# A minibinder against a PadR domain: reading the interface edit by edit

The surface this binder covered was mostly helical, with aromatic and aliphatic side chains interrupted by a few polar ones and bordered by loops. It belonged to a transcription regulator PadR N-terminal domain-containing protein from unclassified Methanosphaera.

Target sequence: MSDINEITPLSKDEEKTLNMLKEKGMTFKGSSRAFSTFLILWLLSKNDMHGYKIIKKIDEIFKPQIEHELMKPTKPSIIYPLLKTMEKNTLIDSYEGLNSLKKVRIYRLTPEGKQILSIIKKDFKDNIKRSIWRELISDLGFQTIE

The starting binder, 66 residues in three helices: LFFVPMAFALYSILLERSEGNPALLEKVKASFRRFREGFKSNDGKGIDKEQTESDIKELFAELAAQ

Co-folded model of the target and the binder:
């Protein structure tokens, strides 16, 4: 039941930001929405992108699970309401762009979204150092999710 | 927060690396199904983290031994 944050020392600013996220209903205690929120923040840290590309990128991340019929492809009906919620909570915003002469809504991280993602990445790196996964990941030559 | 993204990533690796070993692949699938069911129930509180970690460790050990 204890959360990952019990192990990681946070600055006062980092604690304030995490508390603001909790107050906005963005928890990280194993919620499917919390996990999807994290993935979207990470994807947008790589590029601004429209909603359909976000969906496609999520499917790429879970390609092995989907190919083995352990998961279904990402549903737009799950993702688009989540994007709206993330925008309402100021983690992302959007602007109008063009894709081959078609108007599309392009999403991007806000400064607050970037800060939250940075805190999550720090917590992830700290915990991977102390877990049984560190030895396995290092021995296999893979990097952790960044 | 750390556990769920890590578990999904490790299962992805296990699935890809076990495709040449049907017996191991089925063990990986069964373990992932249990993890996924726990993740979907009770807002993620149904995950048996200790069992999932033990499963993943044993699966990687078996993969390395082949």
């Amino acid at each position: 039941m204890s959360d990952i944050n019990e192990i990681t020392p946070l600055s006062k600013d980092e604690e304030k930001t995490l508390n603001m996220l909790k107050e906005k209903g963005m928890t990280f205690k194993g919620s499917s929405r919390a996990f999807s929120t994290f993935l979207i923040l990470w994807l947008l840290s790589k590029n601004d992108m429209h909603g359909y590309k976000i969906i496609k990128k999520i499917d790429e991340i879970f390609k092995p699970q989907i190919e083995h019929e352990l998961m279904k492809p990402t549903k737009p009906s799950i993702i688009y309401p989540l994007l709206k919620t993330m925008e309402k909570n100021t983690l992302i915003d959007s602007y109008e762009g063009l894709n081959s002469l078609k108007k599309v809504r392009i999403y991007r991280l806000t400064p607050e979204g970037k800060q939250i993602l940075s805190i999550i990445k720090k917590d992830f790196k700290d915990n991977i150092k102390r877990s049984i996964w560190r030895e396995l990941i290092s021995d296999l030559g893979f990097q952790t999710i960044e | 927060l750390f556990f769920v993204p890590m578990a999904f990533a490790l299962y992805s690796i296990l699935l890809e690396r076990s495709e040449g070993n049907p017996a191991l692949l089925e063990k990986v699938k069964a373990s992932f199904r249990r993890f996924r069911e726990g993740f979907k129930s009770n807002d993620g509180k149904g995950i048996d983290k200790e069992q999932t970690e033990s499963d993943i460790k044993e699966l990687f050990a078996e993969l390395a031994a082949q």

All structures and binding outcomes here are predictions, with no experimental measurements behind them. Each round was built on and compared with the reference, meaning the best design up to then.

## The contacts of helices 1 and 2

Round 1 was L15V+F32V. Binder Leu15 had rested against target Pro64, Gln65, His68 and Leu70, and binder Phe32 against target Gln65, Leu70 and Met71. Judged against the reference, the pair greatly diminished predicted binding. The variant could not be placed reliably on the target, so there were no new contacts to read. Two short valines may have left this shared patch underfilled.

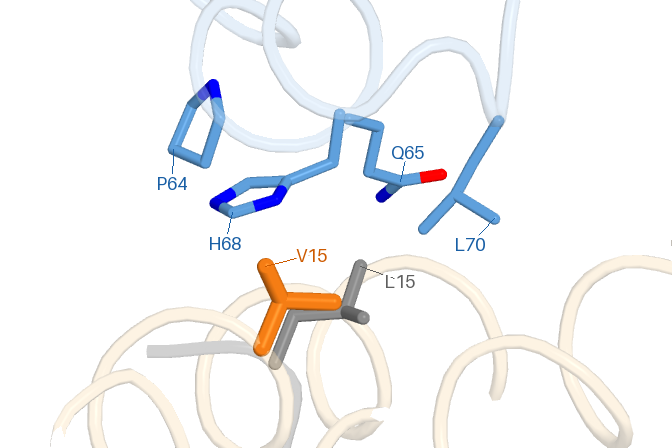
L15V beside target Pro64, Gln65, His68 and Leu70, with the old side chain gray, the new one orange and target residues blue. Only one of the repeated predictions is pictured each time, with dashes for its possible hydrogen bonds; the text follows the consensus of the predictions, so the two can differ.

Round 2 was M6L+E16D. Binder Met6 had reached target Phe124, Ile128, Trp133 and Ile137, while binder Glu16 touched target Pro64. The edits probably made little difference to predicted binding, and were not kept. Leu6 retained only Trp133, Asp16 still met Pro64, and binder Glu53 gained a hydrogen bond to Trp133, which perhaps offset the lost packing.

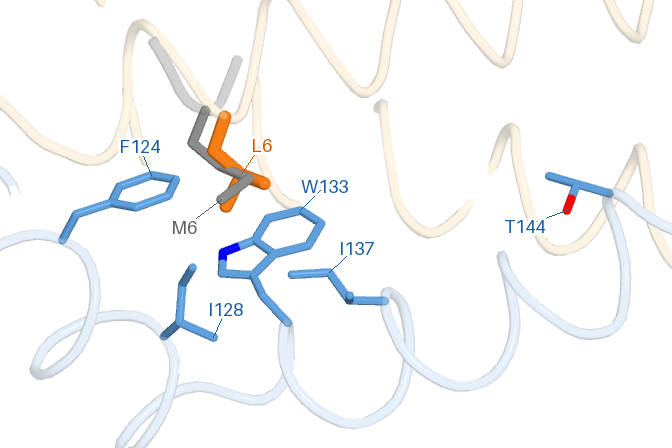
M6L among target Phe124, Ile128, Trp133 and Ile137.

## The N-terminal end and the two helices behind it

Round 3 was L1K+A9I. Binder Leu1 had touched target Ile120, and binder Ala9, in helix 1, had no consistent partner. Predicted affinity went down. Neither new residue held a target contact. Binder Asp43 gained a hydrogen bond to the backbone of target Gly30, but binder Ser12 lost its hydrogen bond to target Gln65, and binder Phe39 left target Phe35. Either the new charge or the added bulk may have shifted the binder.

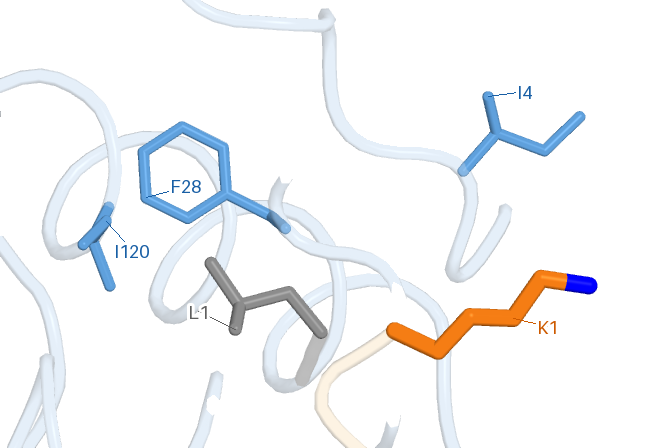
L1K with target Ile4, Phe28 and Ile120.

Round 4, L1F+L25Q, replaced the binder leucines lying on target Ile120 and, from helix 2, on target His68. According to the structural model, binding decreased sharply. Binder Phe1 reached target Met1, Ala34, Phe38 and Ile120, yet binder Gln25 only grazed His68, and the Ser12 hydrogen bond disappeared again. Extra packing at the terminus apparently could not pay for losses elsewhere.

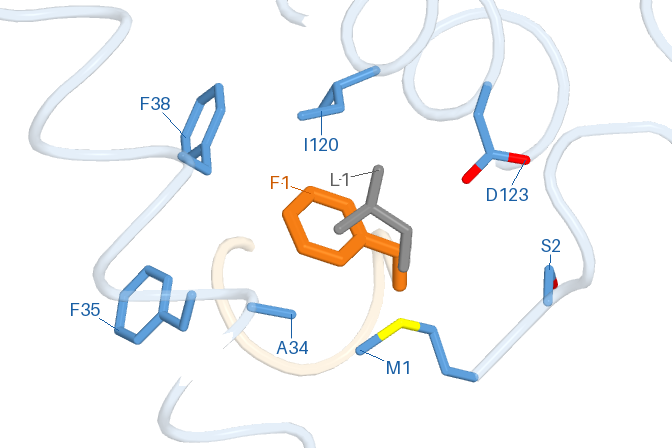
L1F near target Met1, Ala34, Phe38 and Ile120.

Round 5 was F2L+L25T. Binder Phe2 had nestled among target Phe124, Asn127, Ile128 and Trp133, and binder Leu25 against target His68. The predicted outcome for binding was a steep decline. Leu2 kept only Phe124, Thr25 hardly reached His68, and binder Ser12 again lost its bond. Smaller side chains plausibly left gaps at both sites. As in round 4, binder Glu19 no longer sat near the like-charged target Glu67, but that brought no rescue.

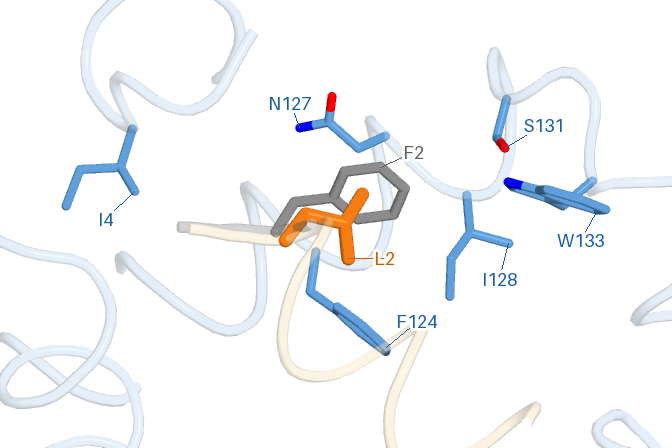
F2L with target Phe124, Asn127, Ile128 and Trp133.

Round 6 was Y11F+F32Y. Binder Tyr11 had only brushed target Gln65, whereas binder Phe32 covered target Gln65, Leu70 and Met71. It seemed that these edits left predicted affinity lower. Phe11 remained marginal, and Tyr32 kept Gln65 and Leu70 but lost Met71, as did binder Arg36. A hydroxyl may be awkward against this greasy loop, though the edit at position 11 could have contributed.

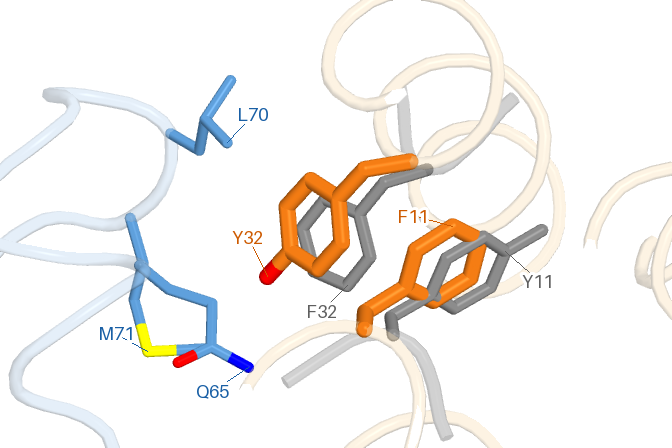
F32Y and Y11F beside target Gln65, Leu70 and Met71.

Round 7, V4I+F32M, changed binder Val4, which lay on target Phe35, and the same Phe32. Relative to the reference, computed binding was greatly diminished, and no trustworthy bound arrangement emerged. Flexible methionine may be a poor substitute for a flat ring. Valine, tyrosine and methionine at position 32 had all fared badly, although always with a companion edit.

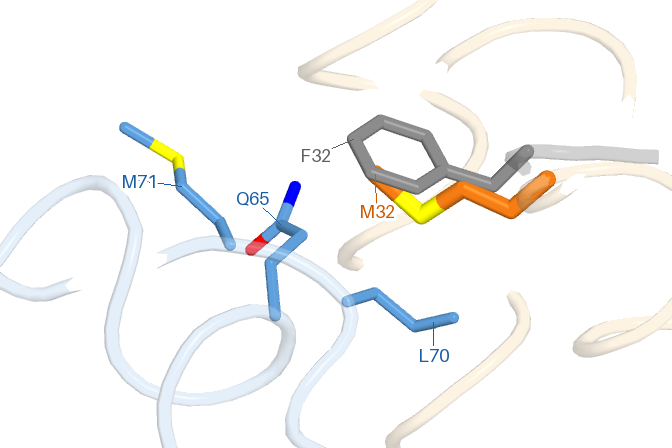
F32M against target Gln65, Leu70 and Met71.

Round 8 was L1M+P5A. Binder Leu1 had touched target Ile120, and binder Pro5 target Phe35 and Phe38. The pair probably improved binding, going by the prediction, and became the reference. Binder Met1 spread over target Phe28, Ala34, Phe35, Phe38 and Phe124, while binder Ala5 met Phe124 and binder Met6 gave it up. A small, helix-friendly alanine may have made room for unbranched methionine to thread among the rings, but neither edit was tested alone.

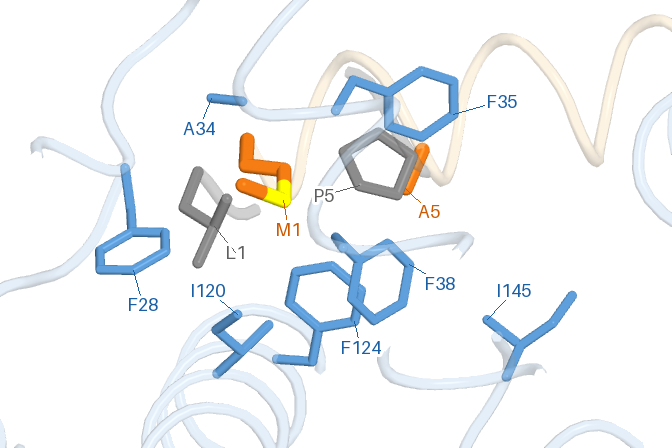
L1M and P5A among target Phe28, Ala34, Phe35, Phe38 and Phe124.

## Around target Trp133 and the loop at Leu70 and Met71

Round 9 added L10Y+R17N to that design, both in helix 1. Binder Leu10 had leaned on target Trp133 and Leu136, and binder Arg17 skimmed target Leu140. Predicted affinity went far down. Tyr10 kept the same partners, Asn17 had none, and binder Phe2 traded target Ser131 for Trp133. These modest contact changes did not explain so large a drop.

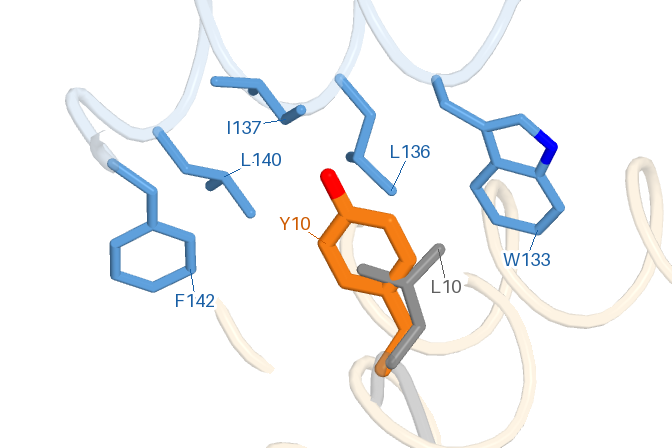
L10Y near target Trp133, Leu136, Ile137 and Leu140.

Round 10 was R36W+D43H. Binder Arg36, in helix 2, had lain along target Met71, and the binder's loop residue Asp43 against target Ser31. In the structural model, binding was essentially unaffected, so the reference stood. Trp36 still covered Met71, while His43 made only glancing contact with target Gly30, Ser31 and Ser32. Neither original charge appeared essential.

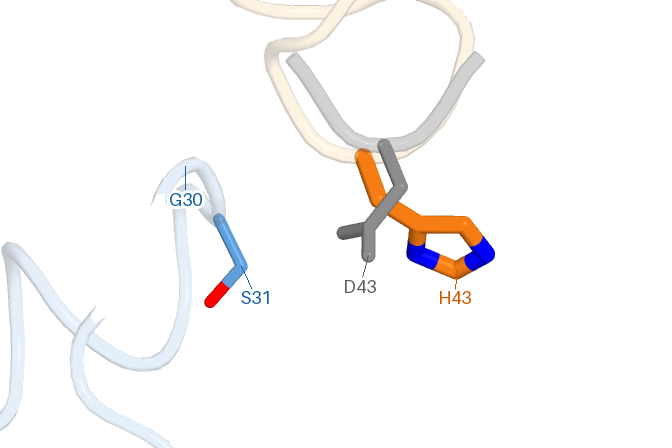
D43H next to target Gly30 and Ser31.

Round 11 brought F3Y+R33Q. Binder Phe3 had scarcely met target Trp133, while binder Arg33 rested on target Leu70. The result was a decline in predicted binding. Tyr3 now pressed against Trp133, but Gln33 held no lasting contact. Arginine's long aliphatic stem may have given Leu70 cover that glutamine could not.

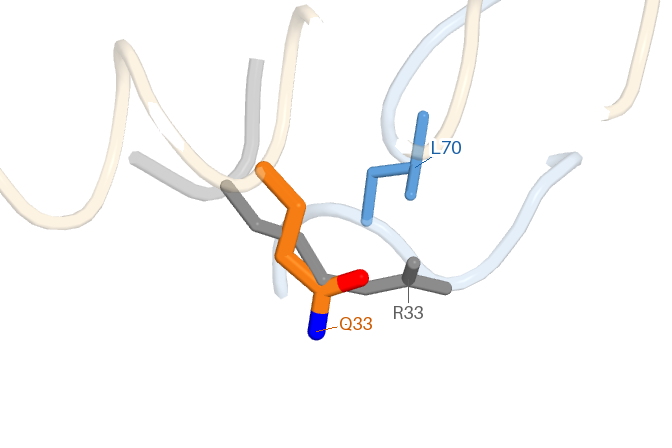
R33Q beside target Leu70.

## Target Gln65 and the middle of helix 1

Round 12 was L10W+S12Y. Binder Leu10 had contacted target Trp133 and Leu136, and binder Ser12 was hydrogen-bonded to target Gln65. The edits appeared to leave predicted affinity much lower. No dependable complex was obtained. Two large rings may simply have kept helix 1 from seating.

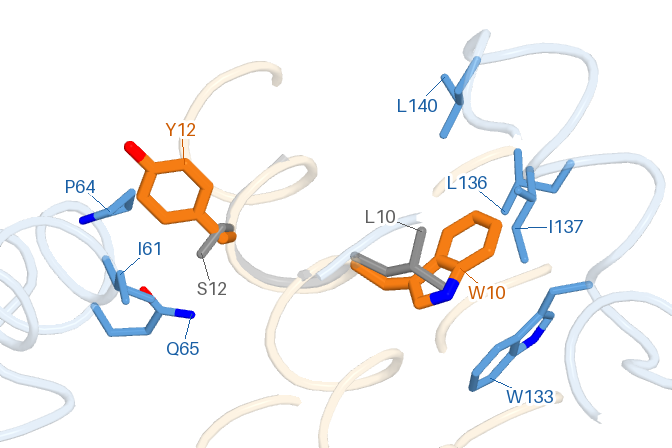
L10W and S12Y laid onto the earlier design's pose, with target Pro64, Gln65, Trp133 and Leu136.

Round 13 was F8Q+E53L. Binder Phe8 had packed against target Phe35 and Phe62, with a backbone hydrogen bond to target Gln65. Binder Glu53, in helix 3, had touched target Ile132 and Trp133. Compared with the reference, predicted binding was diminished. Gln8 kept its partners and even added a hydrogen bond to Gln65, while Leu53 retained only Trp133. Binder Met6 lost target Ile137, binder Leu10 lost Trp133, and binder Phe2 again swapped target Ser131 for Trp133. An extra polar bond was perhaps poor compensation for thinner hydrophobic packing.

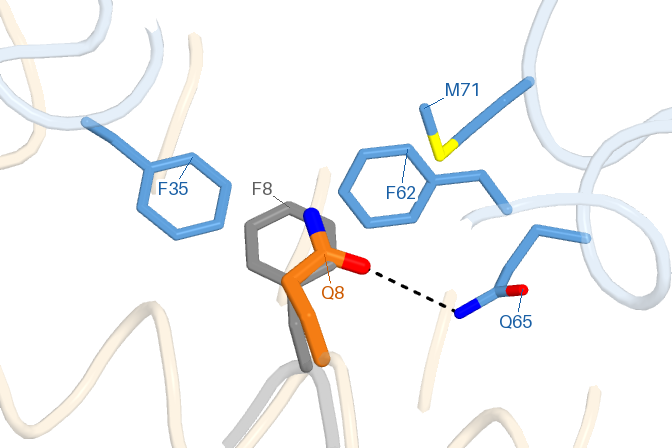
F8Q with target Phe35, Phe62, Gln65 and Met71.

Round 14, S12P+D43T, replaced the binder serine bonded to target Gln65 and the aspartate touching target Ser31. It probably impaired binding severely, by the prediction. Binder Pro12 sat against target Pro64 and Gln65, binder Thr43 just grazed target Gly30, and binder Phe8 lost its backbone bond to Gln65. Proline has no hydroxyl and tends to bend helices, which could account for both missing hydrogen bonds.

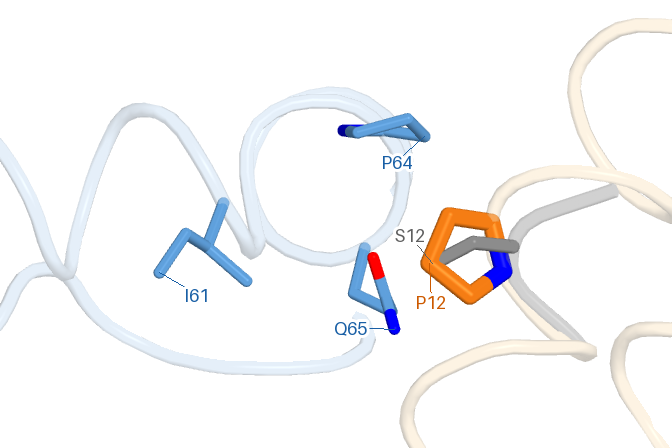
S12P beside target Ile61, Pro64 and Gln65.

## Helix 3 and the edges of the interface

Round 15 was R36Y+E53Q. Binder Arg36 had touched target Met71, and binder Glu53 target Ile132 and Trp133. Predicted affinity went up, and this variant became the reference. Tyr36 and Gln53 kept exactly those partners, so contacts alone did not explain the gain. Neutral side chains may cost less to bury against hydrophobic residues. Neutrality was no guarantee, however, since Trp36 and Leu53 had brought no gain in their own pairings.

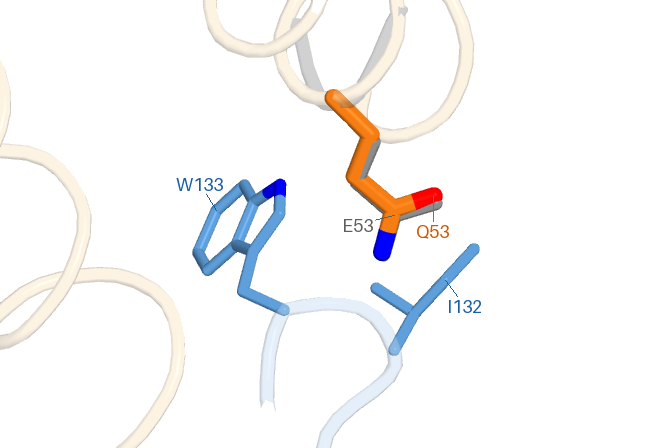
E53Q against target Ile132 and Trp133.

Round 16 was M1Y+Q53H. In this reference, binder Met1 had touched target Ala34, Phe35, Phe38 and Phe124, and binder Gln53 target Ile132 and Trp133. According to the model, binding decreased greatly. Tyr1 lay on target Phe28, Ile120 and Phe124, while His53 kept its partners and added a hydrogen bond to the Ile132 backbone. Binder Ala5 gained target Phe35, but binder Glu19 lost its hydrogen bond to target His68. A rigid ring may have been unable to follow methionine's path, though either edit could have been responsible.

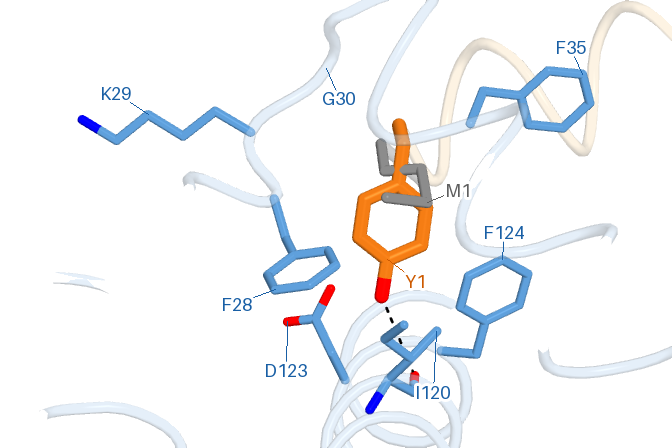
M1Y near target Phe28, Phe35, Ile120 and Phe124.

## The whole interface

The best design was that of round 15, carrying L1M+P5A+R36Y+E53Q. It was predicted to bind far better than the start, with a confidently modelled interface.

Its sequence: MFFVAMAFALYSILLERSEGNPALLEKVKASFRRFYEGFKSNDGKGIDKEQTQSDIKELFAELAAQ

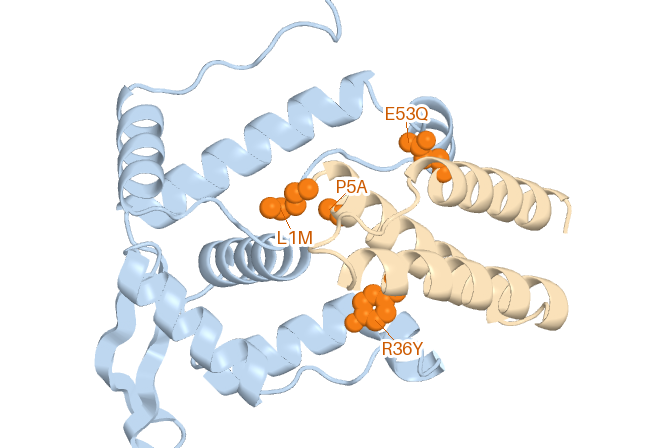
The final complex, with the target pale blue, the binder pale orange and side chains that differ from the start as orange spheres.

The predictions favored a largely hydrophobic helix 1 laid across the target's aromatic residues. Flexible Met1 and small Ala5 on the binder together suited the cluster of target Phe35, Phe38 and Phe124. Binder Phe2 and Phe8 supplied rings, and binder Leu10 a medium aliphatic side chain against target Trp133 and Leu136. The favored polar anchor was small Ser12, hydrogen-bonded to target Gln65: every variant that lost this bond was predicted to bind worse.

Along the target stretch from Pro64 to Met71, the predictions favored keeping binder Leu15, Leu25, Phe32 and the long Arg33. They also preferred the neutral pair of binder Tyr36, on target Met71, and binder Gln53, on target Ile132 and Trp133.

They disfavored shortening the binder's packing residues at positions 2, 15 and 25, replacing Phe32, placing large rings at 10 or 12, putting proline at 12, and using lysine or an aromatic at position 1. Because all edits came in pairs, these preferences for individual positions remain inferences. Above all, the predictions argued against gaining a local contact at the expense of packing and hydrogen bonds elsewhere.